Target, the WSC domain of glycerotoxin paralog 1 from Glycera tridactyla: VGTSLGCYTTSSMASWEDYTLDDGRATTCNQICLQAGYDYFGIQASDKCWCGQKPPVEKVGDGECSTVCVNQANILCGSATTANIYQVYRDR

Starting antibody Fv: VH: QLQLQESGPGLVKPSETLTLTCTVSGGLLLLKGFANVWIRQPPGKGLEWIGHIDYSGSTNYNPSLKSRVTVSVDTSKNQFSLKLNSVAATDTALYYCARENHSSTNANVRIWGQGTLVTVSS VL: QSALTQPASVSGSPGQSITISCTGTSSDIGYGYGVSWYQQHPGKAPELMIYKDSVRSSGVSDRFSGSKSGNTASLTISGLQAEDEADYYCSSVDINDRLVFGGGTKLTVL

Computed backbone of the complex, before any changes:
């Protein structure tokens, strides 16, 4: 996965779709959103994968996304009310 | 990019079994949050959901077709298949394989194959 | 018989707005999964236009909008153009986790 685009409130992500993220991995969430046909993904509380077509609008400070991803060190996994947002990586 | 390509016969005789295969490339055949689906469209008519198989192997079928239809996967070939028994002229249709996205609150079909026409005729 | 009811046809003139209805029951549209809308031009696969009742897919003109109230969903096309002439299908998930389609609506631009 690439560099985080920042921390956003999930209340501003109503147009996004969410999926269960069983393994807490950002690379799994990237794969989900890639296969669902989206350009952006977000991780919330290490167990939820968000997929969207545009970056969300309500950005907050990185400290609001304080949960460290269970299975990927050095990656923040949002919080109960926020998600850490990335652009979907496409290998080709 | 995830791509789906249907393959199978274009002509099937009445009472025989129609078998179609969908090859999945550029992505995973089985992924939680998704199902592999067959949808058909008789000439000049609407879309009809046939059935799907999800990442766990669980199937669900259109009640009107359930007695004749089987959807299965072959993970070694990255394929899923439709088997429709005892076909009749009313089974003539354009058959699509597709990918169902199953988020927590929404299901939709964003990625479709090109479709393959199957004619049931003597 | 489709589980979701759409008018068989709708027509409008360029520049006008039209609305296509999609009516179901508490066991499908009313169940709570979002409604999707597909556009299909002749000879082509359906294309997802709207999902989650009102969210436009990437690349879809803002002339297309969706809404849902109770057991009825609506697709509205404003500023009608000749290229909008196509078949339109709604879909929902029912309480048995089956995807169901409406019967389809042919839109004619006069």
């Amino acid at each position: 996965v690439g560099t985080s685009l920042g921390c956003y409130t999930t209340s501003s992500m109503a147009s996004w779709e969410d999926y269960t993220l069983d393994d807490g991995r950002a690379t799994t969430c990237n794969q989900i959103c890639l296969q669902a046909g989206y350009d952006y993904f977000g991780i919330q509380a290490s167990d939820k994968c968000w997929c969207g077509q545009k970056p969300p609008v309500e950005k907050v400070g990185d400290g609001e996304c304080s949960t460290v991803c269970v299975n990927q060190a050095n990656i923040l996994c949002g919080s109960a009310t926020t998600a850490n947002i990335y652009q979907v990586y496409r290998d080709r | 990019q995830l791509q789906l390509q249907e393959s199978g016969p274009g002509l099937v005789k009445p009472s025989e079994t129609l078998t179609l295969t969908c090859t999945v490339s550029g992505g995973l055949l089985l992924l939680k949050g998704f199902a592999n689906v067959w949808i058909r469209q008789p000439p000049g008519k609407g879309l009809e959901w046939i059935g799907h198989i999800d990442y766990s192997g669980s199937t669900n079928y259109n009640p009107s077709l359930k007695s004749r239809v089987t959807v299965s996967v072959d993970t070694s070939k990255n394929q899923f298949s439709l088997k429709l028994n005892s076909v009749a002229a009313t089974d003539t249709a354009l058959y699509y394989c597709a990918r169902e996205n199953h988020s927590s609150t929404n299901a939709n079909v964003r990625i479709w194959g090109q479709g393959t026409l199957v004619t049931v005729s003597s | 018989q489709s589980a979701l009811t759409q008018p068989a046809s709708v027509s409008g003139s360029p520049g006008q707005s039209i609305t296509i209805s999609c009516t179901g029951t508490s066991s499908d549209i009313g169940y709570g999964y979002g409604v999707s809308w597909y556009q299909q031009h002749p000879g082509k696969a359906p294309e997802l236009m709207i999902y989650k009742d009102s969210v436009r897919s990437s690349g879809v003109s803002d002339r297309f909008s969706g809404s849902k109230s109770g057991n009825t969903a609506s697709l509205t096309i404003s500023g009608l153009q000749a290229e909008d002439e196509a078949d339109y299908y709604c879909s929902s998930v029912d309480i048995n986790d089956r995807l169901v389609f409406g019967g389809g609506t042919k839109l004619t631009v006069l």

Binder residues are marked HC (heavy chain) or LC (light chain), and unmarked residues belong to the target. Numbering is sequential along each chain. All structures and binding effects are computed, not measured.

CDR-H1 lies against a target helix bearing Gln31, Ile32, Gln35 and Ala36. CDR-H3 meets the strand from Glu17 to Thr20, near Lys48, and reaches Tyr38. The LC contacts Ala14 to Glu17, Tyr38 and Gln53. Each candidate is made from, and compared with, the incumbent, the best design so far.

## Candidate 1: HC 108

HC asparagine 108 to histidine comes out slightly ahead in the prediction and is carried forward. A hydrogen bond to Glu17 gives way to glancing contact with Glu17 and Tyr38. HC Arg110 gains a hydrogen bond to Gln53, so the benefit may be indirect.

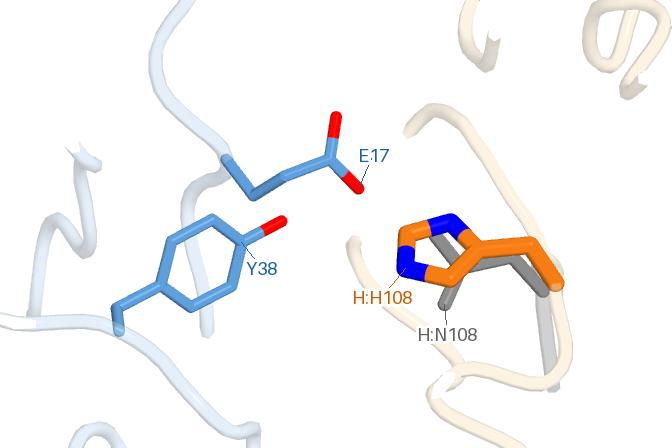
HC asparagine 108 to histidine beside Glu17 and Tyr38, with the old side chain gray, the new one orange and target residues blue. Each close-up shows one of several predicted models, with close polar atoms joined by dashes; some don't hold up in repeat predictions, and the text doesn't count them.

## Candidate 2: HC 104

HC serine 104 to aspartate is predicted to impair binding and is not kept. Aspartate gains a salt bridge with Lys48 and hydrogen bonds to Thr20, but trades a side-chain hydrogen bond to Asp18 for a close approach of like charges. In this background, that repulsion and the loss of two hydrogen bonds to Gln53 may outweigh the gains.

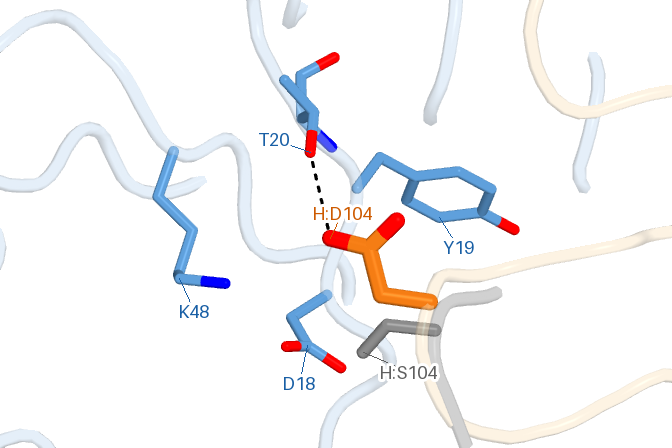
HC serine 104 to aspartate, with Asp18, Tyr19, Thr20 and Lys48.

## Candidate 3: HC 107

HC alanine 107 to arginine leaves predicted binding about the same, and the incumbent stays. Neither side chain makes lasting contact with the target, so the added charge apparently finds no partner.

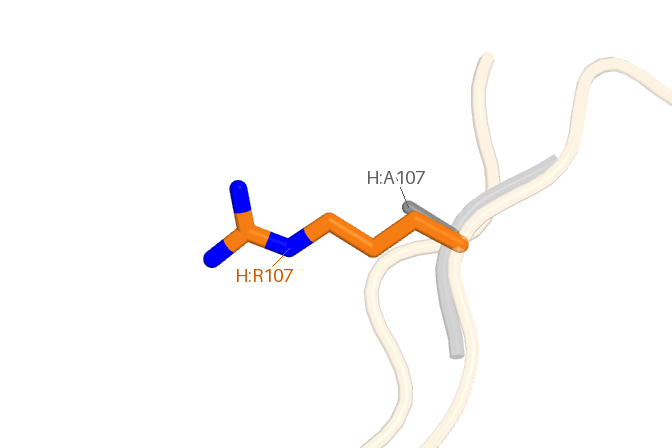
HC alanine 107 to arginine, with no target residue close enough to draw.

## Candidate 4: HC 35, 104 and 106

With HC alanine 35 to proline, HC serine 104 to aspartate and HC asparagine 106 to serine, the modelled interface improves, and all three are carried forward. HC Asp104 again engages Thr20 and Lys48. HC Ser106 hydrogen-bonds to Glu17, which asparagine only grazed, and HC Thr105 gains a hydrogen bond to Asp18. HC Pro35 has no persistent target contact. Since aspartate alone fell behind, one or both companions probably make the difference, perhaps by reseating the loops.

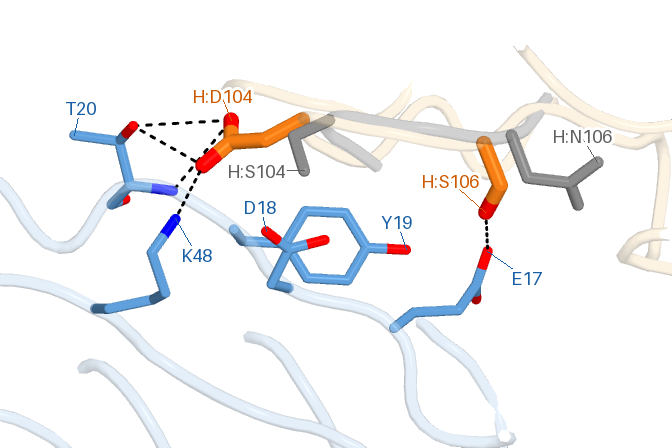
HC serine 104 to aspartate and HC asparagine 106 to serine, with Glu17 to Thr20 and Lys48.

## Candidate 5: HC 104

HC aspartate 104 to asparagine comes out behind in the prediction and is dropped. The neutral amide hydrogen-bonds to Asp18 but gives up the Lys48 salt bridge and both Thr20 bonds. In this version of the loop, those contacts appear worth the nearby repulsion.

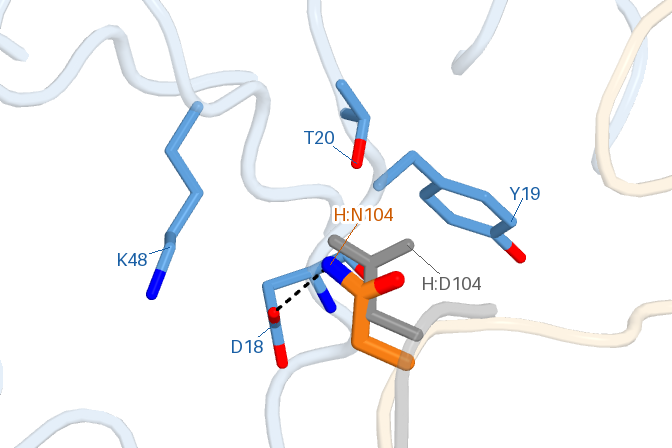
HC aspartate 104 to asparagine, with Asp18, Tyr19, Thr20 and Lys48.

## Candidate 6: HC 28, 103 and 105

HC leucine 28 to tyrosine, HC serine 103 to histidine and HC threonine 105 to asparagine are together predicted to impair binding severely, and the incumbent stays. The old residues contact Gln31 and Gln35, Glu17 and Tyr19, and Asp18, respectively. The new complex cannot be modelled reliably, so crowding by the two rings is only a possibility.

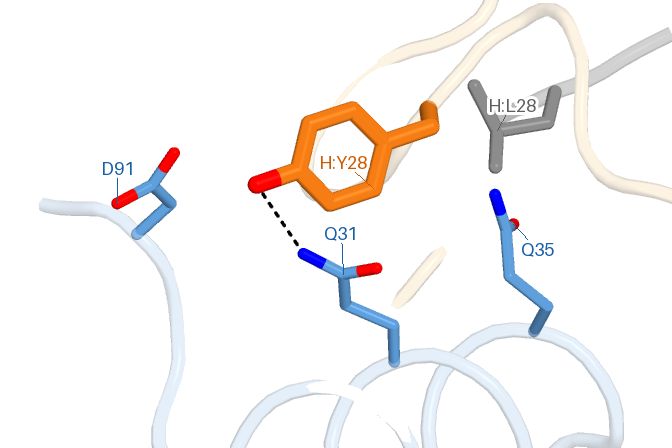
HC leucine 28 to tyrosine, with Gln31, Gln35 and Asp91.

## Candidate 7: HC 102

HC histidine 102 to asparagine comes out far behind in the prediction, and histidine is retained. Both residues merely brush Tyr19, but after the substitution HC Asp104 loses its Tyr19 packing and Thr20 hydrogen bonds. Histidine may therefore support the shape of CDR-H3.

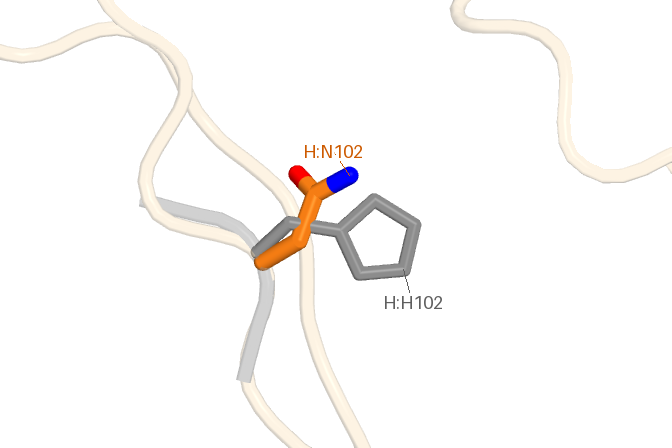
HC histidine 102 to asparagine, with no target residue in drawing range.

## Candidate 8: HC 34 and 108, LC 57

With HC phenylalanine 34 to tyrosine, HC histidine 108 to asparagine and LC serine 57 to tyrosine, the modelled interface deteriorates sharply, and none is kept. HC Phe34 rests against Tyr19, Ile32 and Ala36, a largely nonpolar patch where a hydroxyl could be costly. No dependable pose emerges, however, and the three effects cannot be separated.

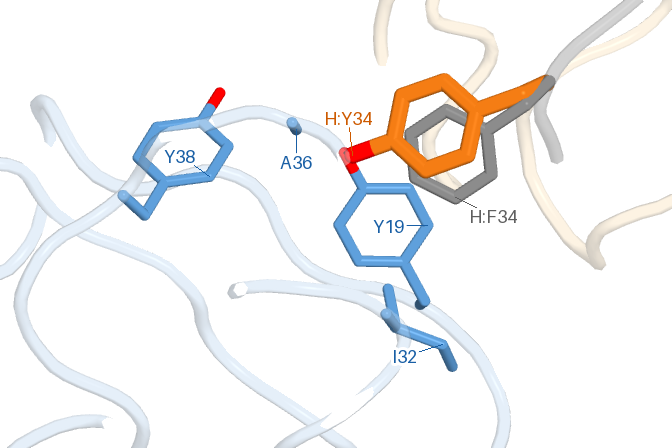
HC phenylalanine 34 to tyrosine, with Tyr19, Ile32, Ala36 and Tyr38.

## Candidate 9: HC 27, 102 and 110

HC glycine 27 to threonine, HC histidine 102 to isoleucine and HC arginine 110 to aspartate fall far behind in the prediction and are discarded. The binder's placement becomes uncertain. A short aspartate is unlikely to reproduce arginine's hydrogen bonds to Tyr38 and the Ala36 backbone, and losing HC His102 may also contribute.

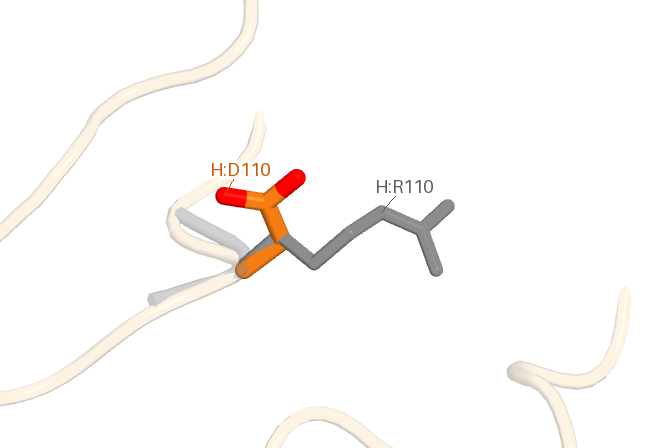
HC arginine 110 to aspartate, with the old binder laid onto the new pose and no target residue near enough to draw.

## Candidate 10: HC 106

HC serine 106 to histidine is predicted to impair binding greatly, so serine stays. Its small hydroxyl group hydrogen-bonds to Glu17, whereas histidine yields no trustworthy pose. There may be too little room here for a ring.

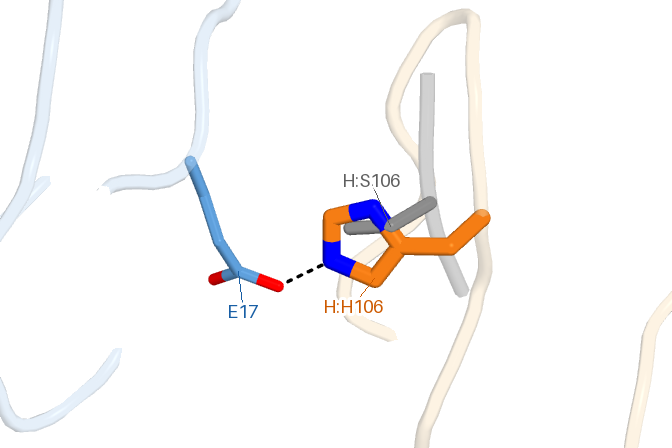
HC serine 106 to histidine, with Glu17.

## Candidate 11: HC 31

After HC leucine 31 to tyrosine, the modelled interface deteriorates, and leucine is retained. Tyrosine extends the packing from Gln35 to Gln31 and Ile32, but the binder shifts. HC Lys32 loses its salt bridge with Asp22 and HC Asp104 its backbone bond to Asp18, which probably costs more than the ring adds.

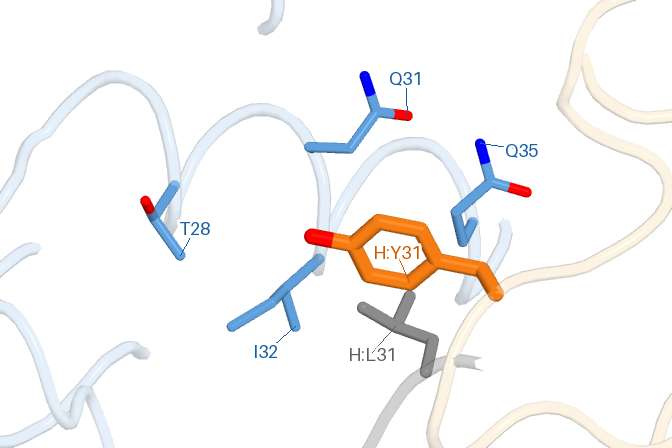
HC leucine 31 to tyrosine, with Thr28, Gln31, Ile32 and Gln35.

## Candidate 12: HC 33, 104 and 108

HC glycine 33 to tyrosine, HC aspartate 104 to lysine and HC histidine 108 to serine come out far behind in the prediction and are dropped. The tyrosine adds contacts with Tyr19, Thr20 and Ile32. However, lysine loses the Thr20 bonds and puts a positive charge beside Lys48, while serine loses a hydrogen bond to Glu17. The charge reversal is a plausible contributor, though it is not tested alone.

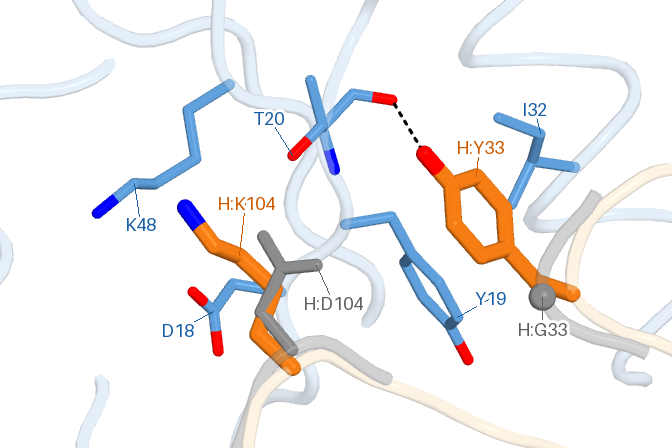
HC aspartate 104 to lysine and HC glycine 33 to tyrosine, with Asp18 to Thr20, Ile32 and Lys48.

## Candidate 13: HC 105 and 108, LC 57

Combining HC threonine 105 to arginine, HC histidine 108 to lysine and LC serine 57 to tyrosine is predicted to impair binding severely, leaving the incumbent in place. The old HC residues hydrogen-bond to Asp18 and Glu17. Positive charges might seem to suit these acids, but the model finds no reliable pose, and the cause remains unresolved.

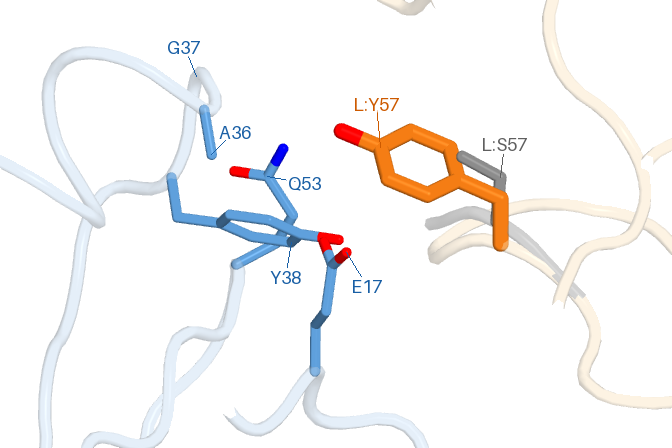
LC serine 57 to tyrosine, with the old binder laid onto the new pose, beside Glu17, Ala36 to Tyr38 and Gln53.

## Candidate 14: HC 28 and 105, LC 57

Combining HC leucine 28 to isoleucine, HC threonine 105 to serine and LC serine 57 to proline is predicted to improve binding and gives a new incumbent. HC Ile28 keeps the Gln31 packing and its backbone hydrogen bond to Gln35, and now also packs against Gln35. HC Ser105 preserves the Asp18 bond, while LC Pro57 has no stable target contact. Closer helix packing or a stiffer CDR-L2 could contribute, but no substitution is isolated.

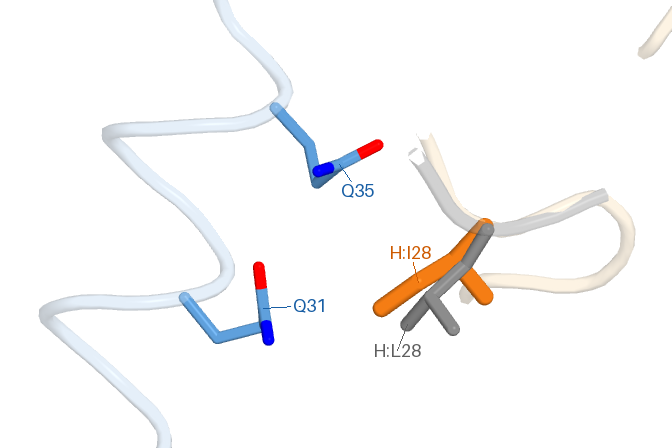
HC leucine 28 to isoleucine, with Gln31 and Gln35.

## Candidate 15: LC 55

LC valine 55 to leucine comes out behind in the prediction and is not kept. Both side chains lie against Ser15, but HC Arg110 and LC Tyr51 lose their packing with Tyr38, as does HC Ile28 with Gln35. The longer side chain may nudge the binder out of register.

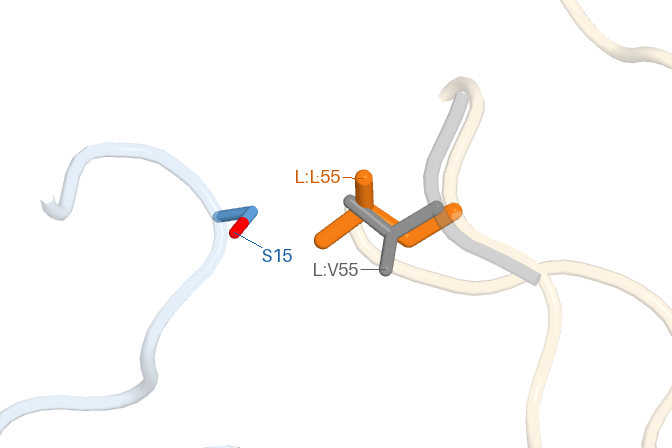
LC valine 55 to leucine, with Ser15.

## Candidate 16: HC 104

With HC aspartate 104 to threonine, the modelled interface deteriorates, and aspartate stays. Like asparagine, threonine hydrogen-bonds to Asp18 but forfeits the Thr20 bonds and the Lys48 salt bridge. This again suggests that the carboxylate is useful in the remodelled loop.

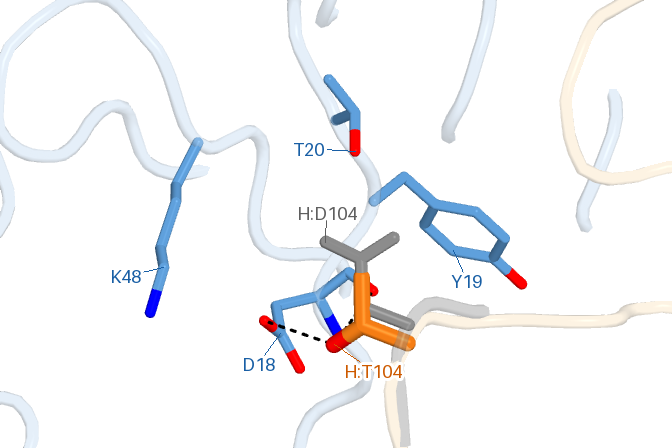
HC aspartate 104 to threonine, with Asp18, Tyr19, Thr20 and Lys48.

## Candidate 17: HC 27 and 104, LC 51

HC glycine 27 to glutamine, HC aspartate 104 to tyrosine and LC tyrosine 51 to leucine come out about level in the prediction and are not adopted. HC Tyr104 loses the Thr20 and Lys48 interactions, and LC Leu51 contacts Glu17 instead of Tyr38. HC Gln27 and HC Arg99 now pack against Gln35 and hydrogen-bond to its backbone, which may compensate.

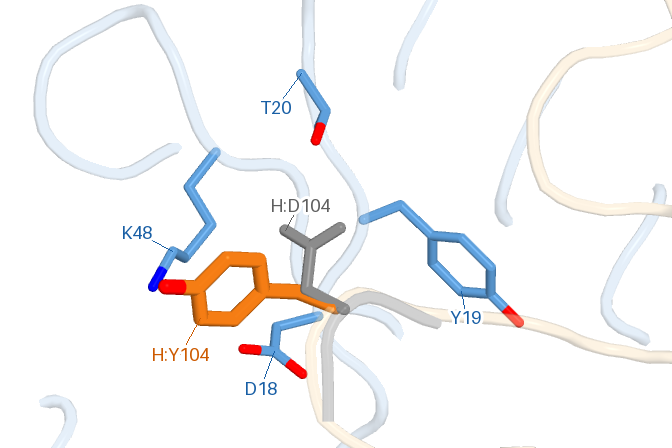
HC aspartate 104 to tyrosine, with Asp18, Tyr19, Thr20 and Lys48.

## Candidate 18: LC 51

LC tyrosine 51 to methionine leaves predicted binding essentially unchanged, so the incumbent stands. This framework position loses its hydrogen bond and packing with Tyr38 and only skims the target. Either those contacts matter little, or new HC packing against Glu17, Thr20 and Gln35 offsets them.

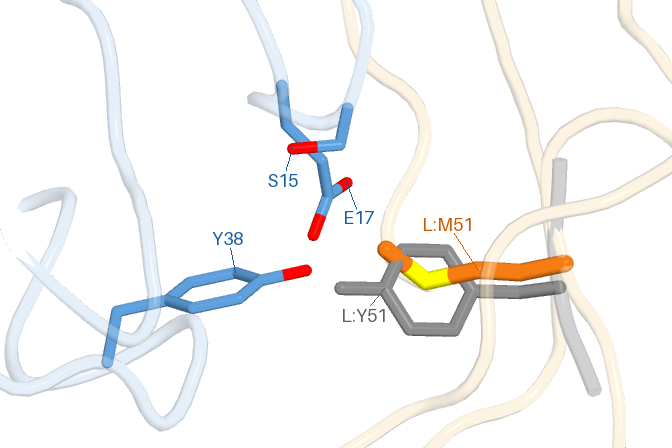
LC tyrosine 51 to methionine, with Ser15, Glu17 and Tyr38.

## Candidate 19: HC 34, 104 and 108

HC phenylalanine 34 to leucine, HC aspartate 104 to lysine and HC histidine 108 to tyrosine are predicted to impair binding and are discarded. Leucine exchanges Tyr19 contact for Gln35, and lysine again faces the like charge of Lys48. HC Tyr108 packs against Glu17 and hydrogen-bonds to Tyr38, apparently without making up the combined losses.

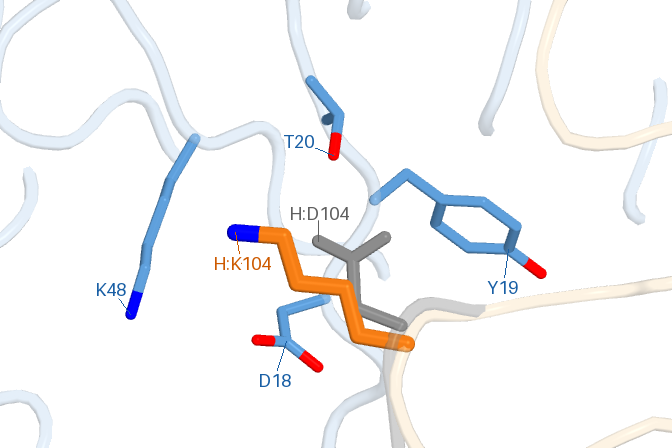
HC aspartate 104 to lysine, with Asp18, Tyr19, Thr20 and Lys48.

## Final design and target preferences

Candidate 14 is the best overall, far ahead of the start in the prediction: VH: QLQLQESGPGLVKPSETLTLTCTVSGGILLLKGFPNVWIRQPPGKGLEWIGHIDYSGSTNYNPSLKSRVTVSVDTSKNQFSLKLNSVAATDTALYYCARENHSDSSAHVRIWGQGTLVTVSS VL: QSALTQPASVSGSPGQSITISCTGTSSDIGYGYGVSWYQQHPGKAPELMIYKDSVRPSGVSDRFSGSKSGNTASLTISGLQAEDEADYYCSSVDINDRLVFGGGTKLTVL

It carries HC Ile28, HC Pro35, HC Asp104, HC Ser105, HC Ser106, HC His108 and LC Pro57.

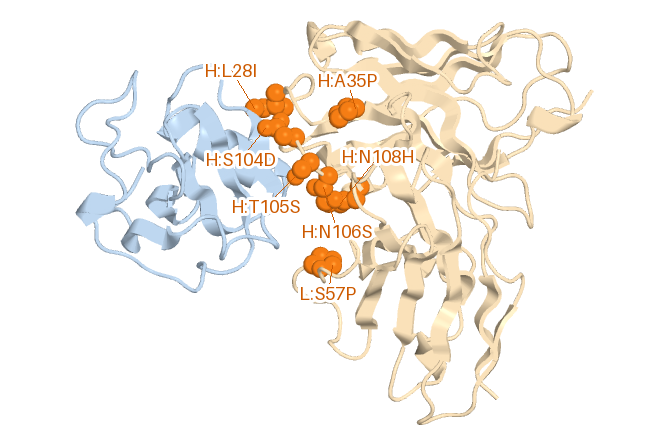
The final complex, with the target pale blue, the binder pale orange and side chains that differ from the start as orange spheres.

Along the target strand, the predictions favor short polar side chains. HC Ser105 and HC Ser106 hydrogen-bond to Asp18 and Glu17, and HC Ser103 lies against Glu17 and Tyr19. HC Asp104 pairs with the Asp18 backbone and reaches Thr20 and Lys48, although its advantage appears only in designs that also have HC Pro35 and HC Ser106. HC His102 is favored despite making little contact.

At the helix, they favor nonpolar packing by HC Ile28, HC Leu31 and HC Phe34, flanked by the salt bridge from HC Lys32 to Asp22. HC Arg110 engages Tyr38, LC Lys52 hydrogen-bonds to the backbone of Ala14 and Trp16, and the compact LC Val55 meets Ser15. LC position 51 is more tolerant.

The predictions disfavor extra bulk at HC 31, HC 106 and LC 55 and, on the evidence of combined substitutions only, a positive charge facing Lys48. They generally favor side chains that fit locally while preserving the contacts elsewhere.